The target is a phosphatase from Paenibacillus, possibly a single domain of it.

Target sequence: MFRFIEDICEADSDVIVCAANGQGWMGGWLGKYIKMAGVAEALHYKTSGKIEKLSMQEAKRIQVIPGDVFITPCEEPLKAKYIFHAVTMKKPGQRSDLQYITECIKNIIRLAHKNELRSITIPLLGCGTGRLNEEDVLKIFQSCFLESGTLEFIIANPRLAKMNNNQ

Starting nanobody, numbered sequentially rather than by an antibody scheme: QVQLQESGGGLVQAGGSLRLSCAASGSILSKYDVDWDRQAPGKQRELVATIYSDGRIEYADSVKGRFTISRDNAKNTVYLQMNSLKPEDTAVYYCNAFEVEDGGYARKYWGQGTQVTVSS

This is the structural model for those sequences.
């Protein structure tokens, strides 16, 4: 059974997963001052844009493609150790694909194990501007998380957290 | 960077055996975690077996005792030995390699798959 929280920015897990694009862009200069819709944009606003420079540098250095996951250090006031950037689309605002979500989750699990991390807060990847169905993404999470061993997964979604009311 | 080619699939009677191969080029496969997954028509892709870069091995419950994953570093190849095959094992089998780099990223590579058909 999944644990749920409403606000990904309040996560206290080892890892916060960001729904990323292939450019690593999270909201730009304006996004520091105006909270835009989206997980990357919420993290960007909360951290006054402190993550974005390295996110864009790493996305470019790695030449990331959908399905890839890359790491940056976390920034205050977020409480996690690392941000895992799960690339769900090539450019900001593009549609995603369930195959990319599956690839992201498998890569997240391997990165977490390699870095000896135990807890992960993750949004429903690809469901915002990527336009994937939340139920389909949850089915993928269920399948992949069952095989993850000792990792604890917390799903960040305002609607599901309110429905489950277990915070 | 790494290219994977699966082979060894085919038609076999229930109770029979097949050995699948996943040959790699462009990089040394022993550096990667490698898994086999499979997809039957109309079903979700499911994990079958994993061999980690450190040598640990895991199997799905549905294949434990019947399938064996192994690695031959000299041939840069991972194998899936499938014994006591059942019609339920019919699927396209895919080899996947996971690159987990220093510097903190992970990327999945995969091949085109090989068909396994088990007749009753």
């Amino acid at each position: 059974m999944f644990r749920f929280i409403e606000d990904i920015c309040e996560a206290d897990s080892d890892v916060i997963v960001c729904a990323a694009n292939g450019q690593g862009w999270m909201g730009g200069w304006l996004g520091k001052y105006i909270k835009m819709a989206g997980v990357a944009e919420a993290l960007h606003y909360k951290t006054s844009g402190k993550i974005e420079k390295l996110s864009m540098q790493e996305a470019k250095r790695i030449q990331v493609i959908p399905g890839d996951v890359f790491i940056t250090p976390c920034e205050e006031p977020l409480k996690a150790k690392y941000i895992f950037h799960a690339v769900t689309m090539k450019k900001p605002g593009q549609r995603s694909d369930l195959q990319y979500i599956t690839e992201c989750i498998k890569n997240i699990i391997r990165l977490a194990h390699k870095n000896e991390l135990r807890s992960i807060t993750i949004p429903l990847l690809g469901c915002g501007t990527g336009r994937l169905n939340e139920e389909d993404v949850l089915k993928i999470f269920q399948s992949c998380f069952l095989e993850s061993g000792t990792l604890e997964f917390i799903i960040a979604n305002p609607r599901l957290a309110k429905m489950n009311n277990n915070q | 960077q790494v290219q994977l080619q699966e082979s060894g699939g085919g038609l076999v009677q229930a109770g029979g055996s097949l050995r699948l191969s996943c040959a790699a080029s462009g990089s040394i496969l022993s550096k990667y975690d490698v898994d086999w997954d499979r997809q039957a028509p109309g079903k979700q892709r499911e994990l079958v077996a994993t061999i980690y870069s450190d040598g640990r091995i895991e199997y799905a419950d549905s294949v434990k005792g019947r399938f064996t994953i192994s690695r031959d570093n000299a041939k840069n190849t991972v194998y899936l030995q499938m014994n006591s095959l059942k019609p339920e094992d019919t699927a396209v089998y895919y080899c996947n390699a996971f690159e987990v780099e220093d510097g903190g990223y992970a990327r999945k590579y995969w091949g085109q798959g090989t068909q396994v058909t088990v007749s009753s």

All structures and binding outcomes here are predictions from modeled complexes, not measurements.

Trial 1 swaps G to A at position 103 and G to S at position 104, both in the binder's CDR3 loop. Set against the target, the variant shows no real change in predicted affinity. G103 only grazes target E58 and R61, while A103 makes a backbone hydrogen bond to target N115. S104 keeps the glycine's backbone-to-backbone hydrogen bond with target strand residue I71. Glycine seems dispensable at both positions, but neither swap is kept.

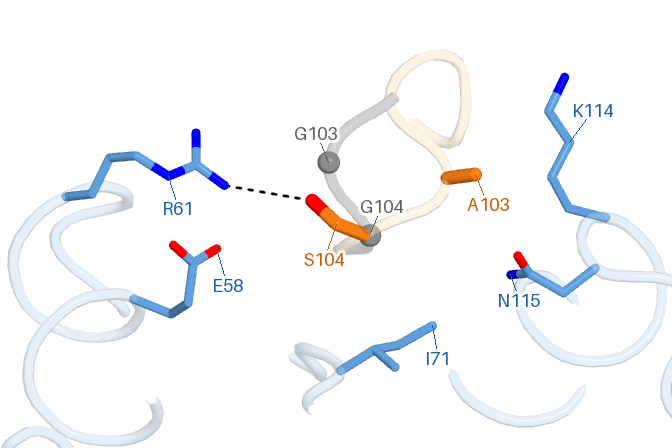
G to A at 103 and G to S at 104 near target R61, I71 and N115, with old side chains gray, new ones orange and target residues blue. Here and below, any dashes link polar atoms that lie close in one sampled model; only those that persist from model to model count as bonds in the text.

Trial 2 swaps G to L at position 104. The short version: binding is predicted to be worse. G104 pairs with the backbone of target I71, but the leucine variant cannot be placed reliably. A branched hydrophobic side chain may sit awkwardly here, though no contacts are available to confirm it. The swap is dropped.

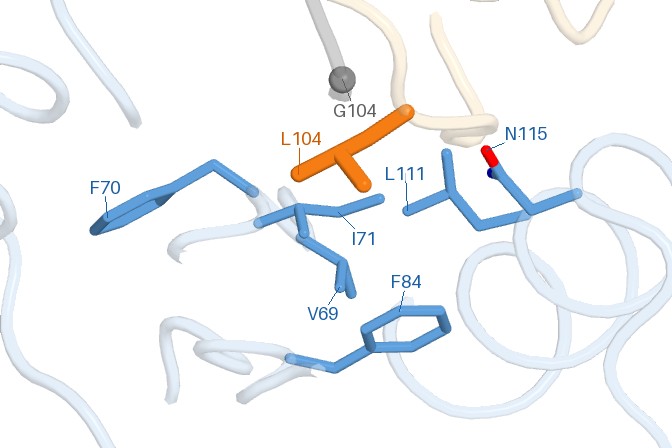
G to L at 104, overlaid on the earlier pose, with target V69, F70 and I71.

Trial 3 swaps G to K at position 104. Against the best design so far, this variant roughly ties on predicted affinity. K104 retains the backbone bond to target I71, and binder E101 picks up a salt bridge with target R61. Since a long lysine fits, length alone cannot explain the leucine result. The starting design stays in place.

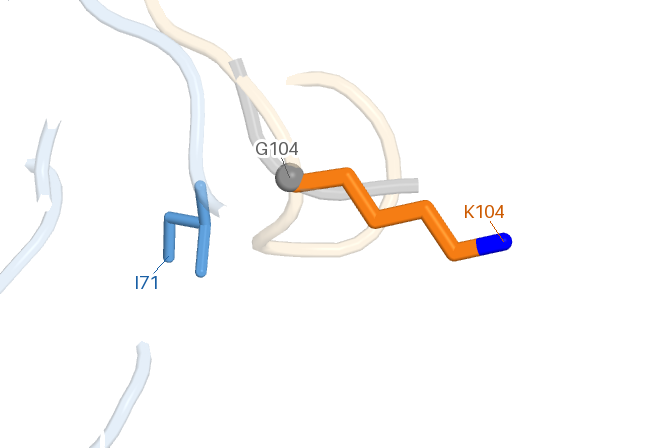
G to K at 104 beside target I71.

Trial 4 swaps F to L at position 98 and G to A at position 103, both in CDR3. The pair likely disfavors complex formation. F98 lies against target helix residues K106 and R110, and the variant has no dependable bound model. An aromatic face suits those long, positively charged side chains. Because A103 is tolerated in trial 1, suspicion falls on losing the ring, although that swap is not tested alone. Both are discarded.

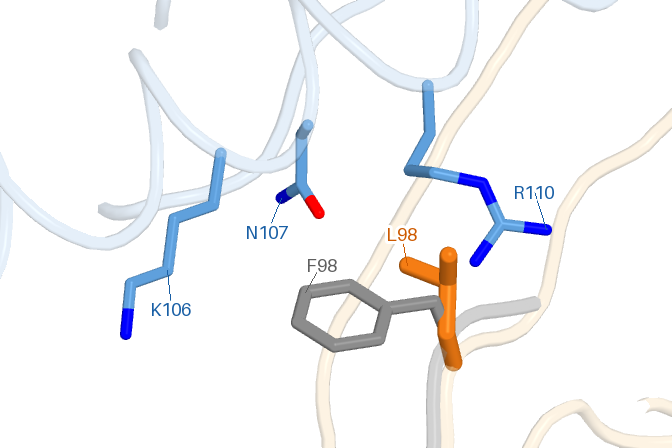
F to L at 98 with target K106, N107 and R110.

Trial 5 swaps G to L at position 103 and Y to F at position 105. Predicted engagement of the target intensifies. Where G103 hardly reaches the target, L103 rests against target Y82 and N115 and makes a backbone hydrogen bond to N115. F105 keeps the tyrosine's hydrophobic contacts with target I62 and F70. Binder E101 also gains a salt bridge with target R61, and binder D102 meets target K114. Added buried surface could explain the gain, but the swaps share the credit. This becomes the best design so far.

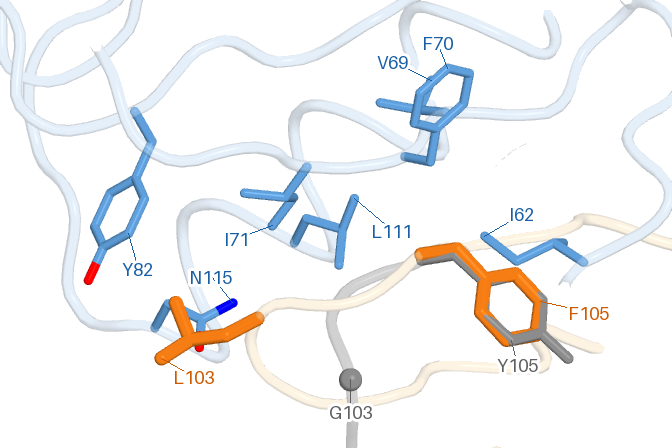
G to L at 103 and Y to F at 105 with target I62, F70, Y82 and N115.

Trial 6 swaps R to H at position 107 in CDR3. The variant shows a large loss in predicted affinity. Binder R107 forms a salt bridge with target D68 and hydrogen bonds to the backbone of target I62 and Q63. With histidine, no trustworthy pose emerges. Histidine is shorter and mostly uncharged, so it probably cannot reproduce that network. R107 stays.

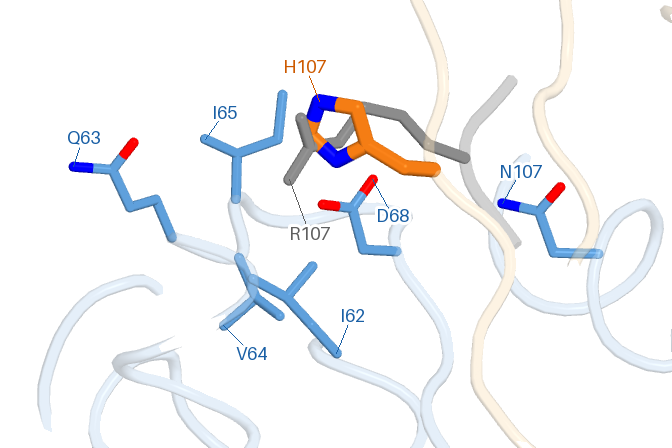
R to H at 107 with target I62, Q63 and D68.

Trial 7 swaps A to L at position 106 in CDR3. In short, binding is expected to be much worse. Binder A106 pairs with the backbone of target V69, makes a backbone hydrogen bond to target N107, and nestles against target N107 and L111. The leucine variant finds no convincing placement. The alanine sits between a target strand and a helix, where a larger side chain probably has no room. It is retained.

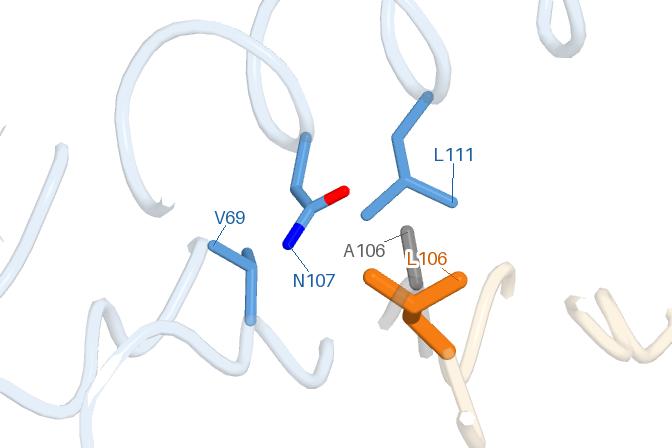
A to L at 106 with target V69, N107 and L111.

Trial 8 swaps A to Q at position 106. Against the best design so far, this variant loses heavily on predicted affinity. The alanine's snug fit among target V69, N107 and L111 again gives way to an uncertain pose. A polar replacement fares as poorly as a hydrophobic one, which points to size as the constraint. A106 stays.

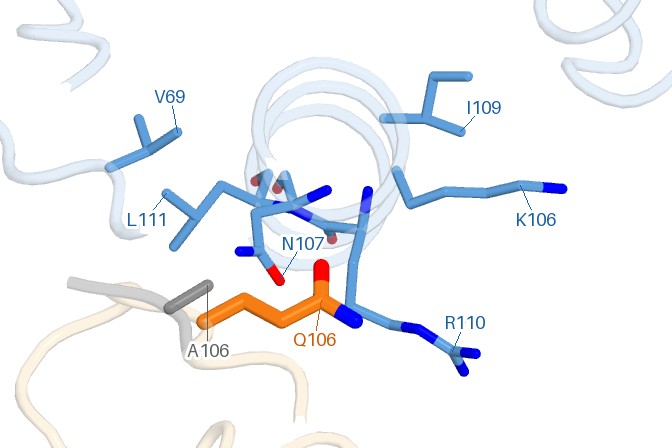
A to Q at 106, overlaid on the earlier pose, with target V69, N107 and L111.

Trial 9 swaps F to I at position 105. This likely disfavors complex formation strongly. F105 leans on target I62 and F70, whereas the isoleucine variant cannot be positioned with confidence. Both tyrosine and phenylalanine make these contacts, so the site appears to need a flat ring, not just a hydrophobic group. The swap is dropped.

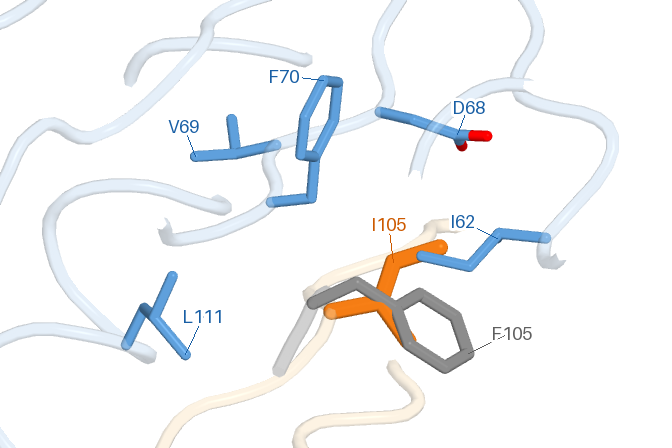
F to I at 105 with target I62, V69 and F70.

Trial 10 swaps V to Q at position 100 and F to Y at position 105, both in CDR3. Modeled engagement of the target wanes. Beforehand, V100 touches target K114 and F105 touches target I62 and F70; afterward the pose is unreliable. The variant makes both positions more polar, which may suit those carbon-rich surfaces less well, but the effects cannot be separated. Neither swap is kept.

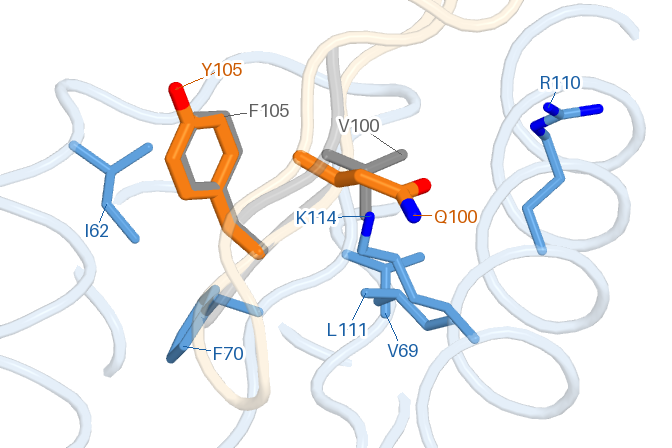
V to Q at 100 and F to Y at 105 with target I62, F70 and K114.

Trial 11 swaps E to R at position 101 and G to K at position 104, both in CDR3. The variant shows a gain in predicted affinity. The E101 salt bridge with target R61 disappears, R101 only brushes target I62, and K104 keeps the backbone bond to target I71. Binder L103 trades its packing against target Y82 and N115 for target K114, which loses contact with binder D102 and gains a salt bridge with D33 in the binder's CDR1. Binder F105 now reaches target D68. The swapped residues' own contacts do not explain the gain, so a resettling of the loop may be responsible. Both swaps carry forward.

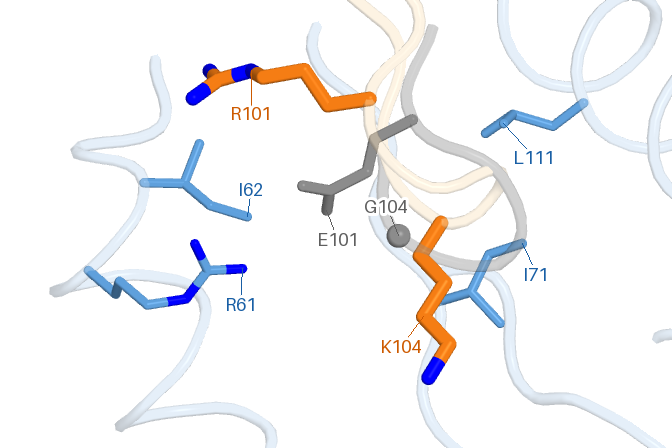
E to R at 101 and G to K at 104 with target R61, I62 and I71.

Trial 12 swaps T to S at position 50 in CDR2 and F to Y at position 105. The short version: predicted binding is weaker. Either residue at 50 only skims target R110, and either ring at 105 contacts target I62 and D68. In the binder's framework, L47 loses a backbone hydrogen bond to target E147, and W110 shifts from target Q99 to E103. These small changes offer no clear cause. Both returns to tyrosine accompany a loss, but each comes with another swap. The pair is discarded.

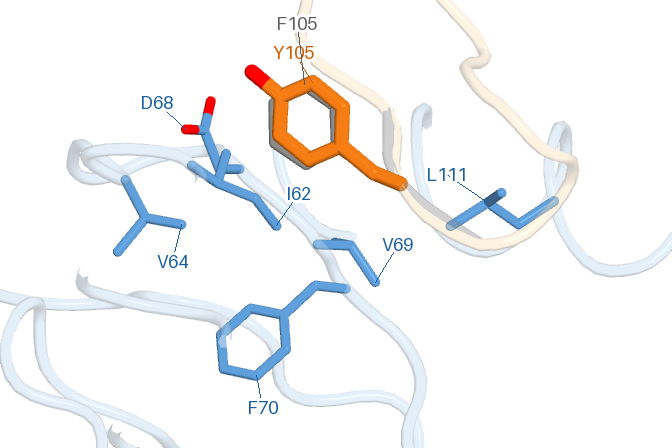
F to Y at 105 with target I62, D68 and F70.

Trial 13 swaps K to L at position 108 in CDR3. Against the best design so far, this variant wins on predicted affinity. Binder K108 lies against target K106, putting like charges close together. L108 keeps that contact and extends to target E103, which binder W110 now touches too. Leucine probably removes the repulsion while covering the carbon portions of these helix side chains. The gain belongs to this single swap, which is kept.

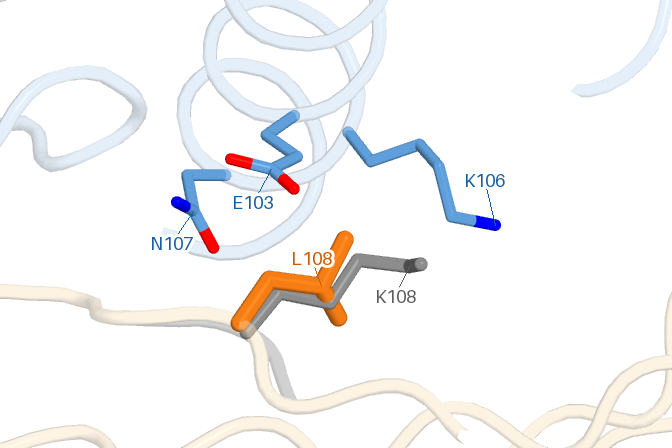
K to L at 108 with target E103, K106 and N107.

Trial 14 swaps S to N at position 53 in CDR2 and V to I at position 100. The pair likely favors complex formation. Position 53 remains at the fringe of target K114. V100 contacts that same lysine, whereas I100 reaches target L111, a more hydrophobic partner. Binder N96 also gains a hydrogen bond to target K106. The isoleucine is the more plausible contributor, though it is not isolated. Both swaps enter the best design so far.

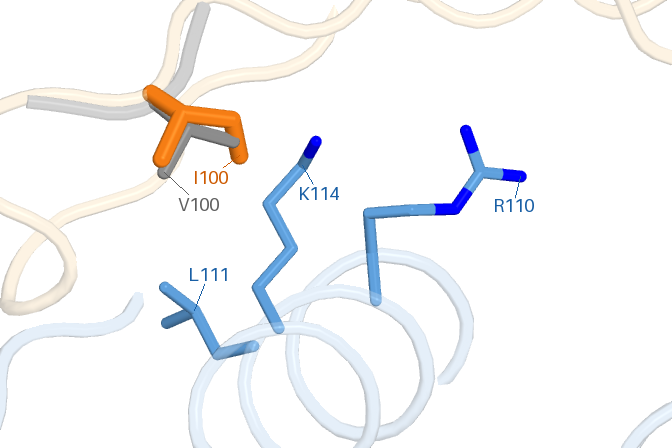
V to I at 100 with target R110, L111 and K114.

Trial 15 swaps I to R at position 100 and R to W at position 107. Predicted engagement of the target wanes sharply. I100 touches target L111, while binder R107 lies along target I65, bonds to the backbone of target Q63 and pairs with target D68. The variant yields no credible pose. Tryptophan cannot form that salt bridge, and an arginine at 100 would bring positive charge near target R110 and K114. Either could hurt, and neither is kept.

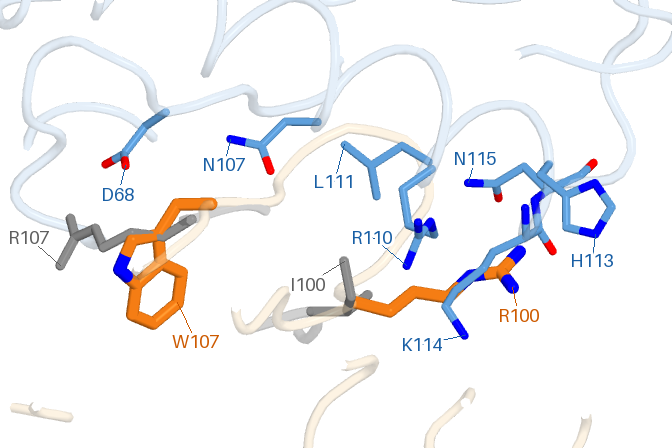
I to R at 100 and R to W at 107, overlaid on the earlier pose, with target D68, R110, L111 and K114.

Trial 16 swaps I to S at position 100 and R to F at position 107. The variant shows a large loss in predicted affinity, and the binder adopts a different pose. S100 gives up target L111 and finds no stable partner. F107 lies against target I62, D68, V69 and F70, but lacks the arginine's salt bridge and hydrogen bond. Nonpolar contact apparently fails to make up for what the two positions lose. Both swaps are dropped.

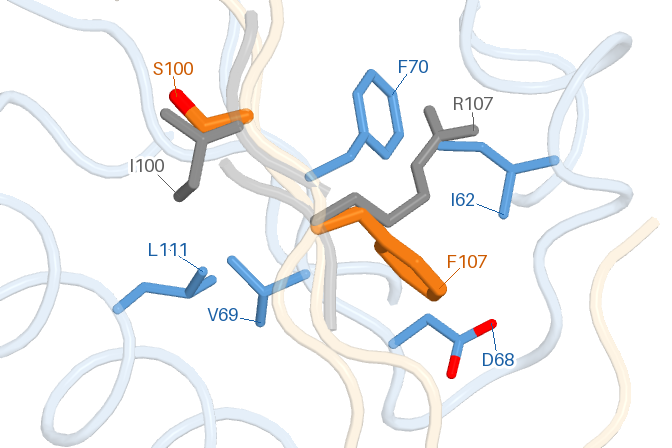
I to S at 100 and R to F at 107, with the earlier binder overlaid on the new pose, near target D68, F70 and L111.

The best design overall comes from trial 14. It carries N53, I100, R101, L103, K104, F105 and L108, has a confidently modeled interface, and is predicted to bind far better than the start.

Final sequence: QVQLQESGGGLVQAGGSLRLSCAASGSILSKYDVDWDRQAPGKQRELVATIYNDGRIEYADSVKGRFTISRDNAKNTVYLQMNSLKPEDTAVYYCNAFEIRDLKFARLYWGQGTQVTVSS

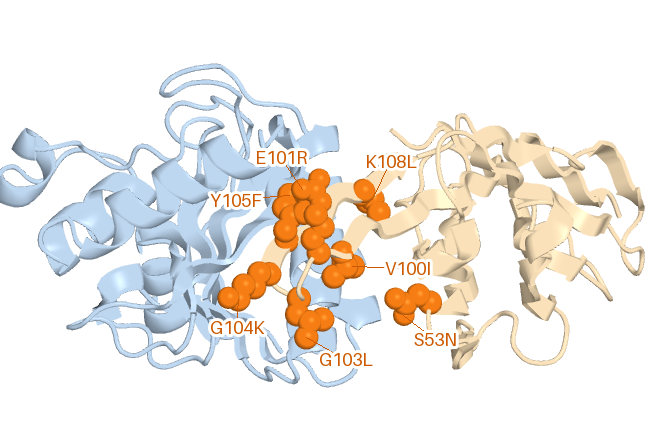
The final complex, with the target pale blue, the binder pale orange and side chains that differ from the start as orange spheres.

The predictions favor a CDR3 that pairs with the target's strand, through backbone bonds from binder 104 to target I71 and from binder 106 to target V69. Position 106 needs to stay as small as alanine, while 104 accepts glycine, serine or lysine. Position 105 wants an aromatic ring by target I62, with phenylalanine the safer choice, and 107 wants arginine for target D68 and the nearby backbone.

Along the target's helix, the models favor hydrophobic binder side chains: F98 by target K106 and R110, I100 by L111, L103 by K114, and L108 by E103 and K106. Only the leucine at 108 is credited by a lone swap. Binder D33, D35 and D37, never varied, supply negative charge for target K106, R110 and K114, and the binder's framework reaches target K139, S143 and E147.

The predictions argue against bulk at binder position 106, leucine at 104, losing the ring at 105, replacing R107, and keeping a lysine at 108 beside target K106. On thinner evidence from paired swaps, they also discourage losing F98 or making position 100 polar.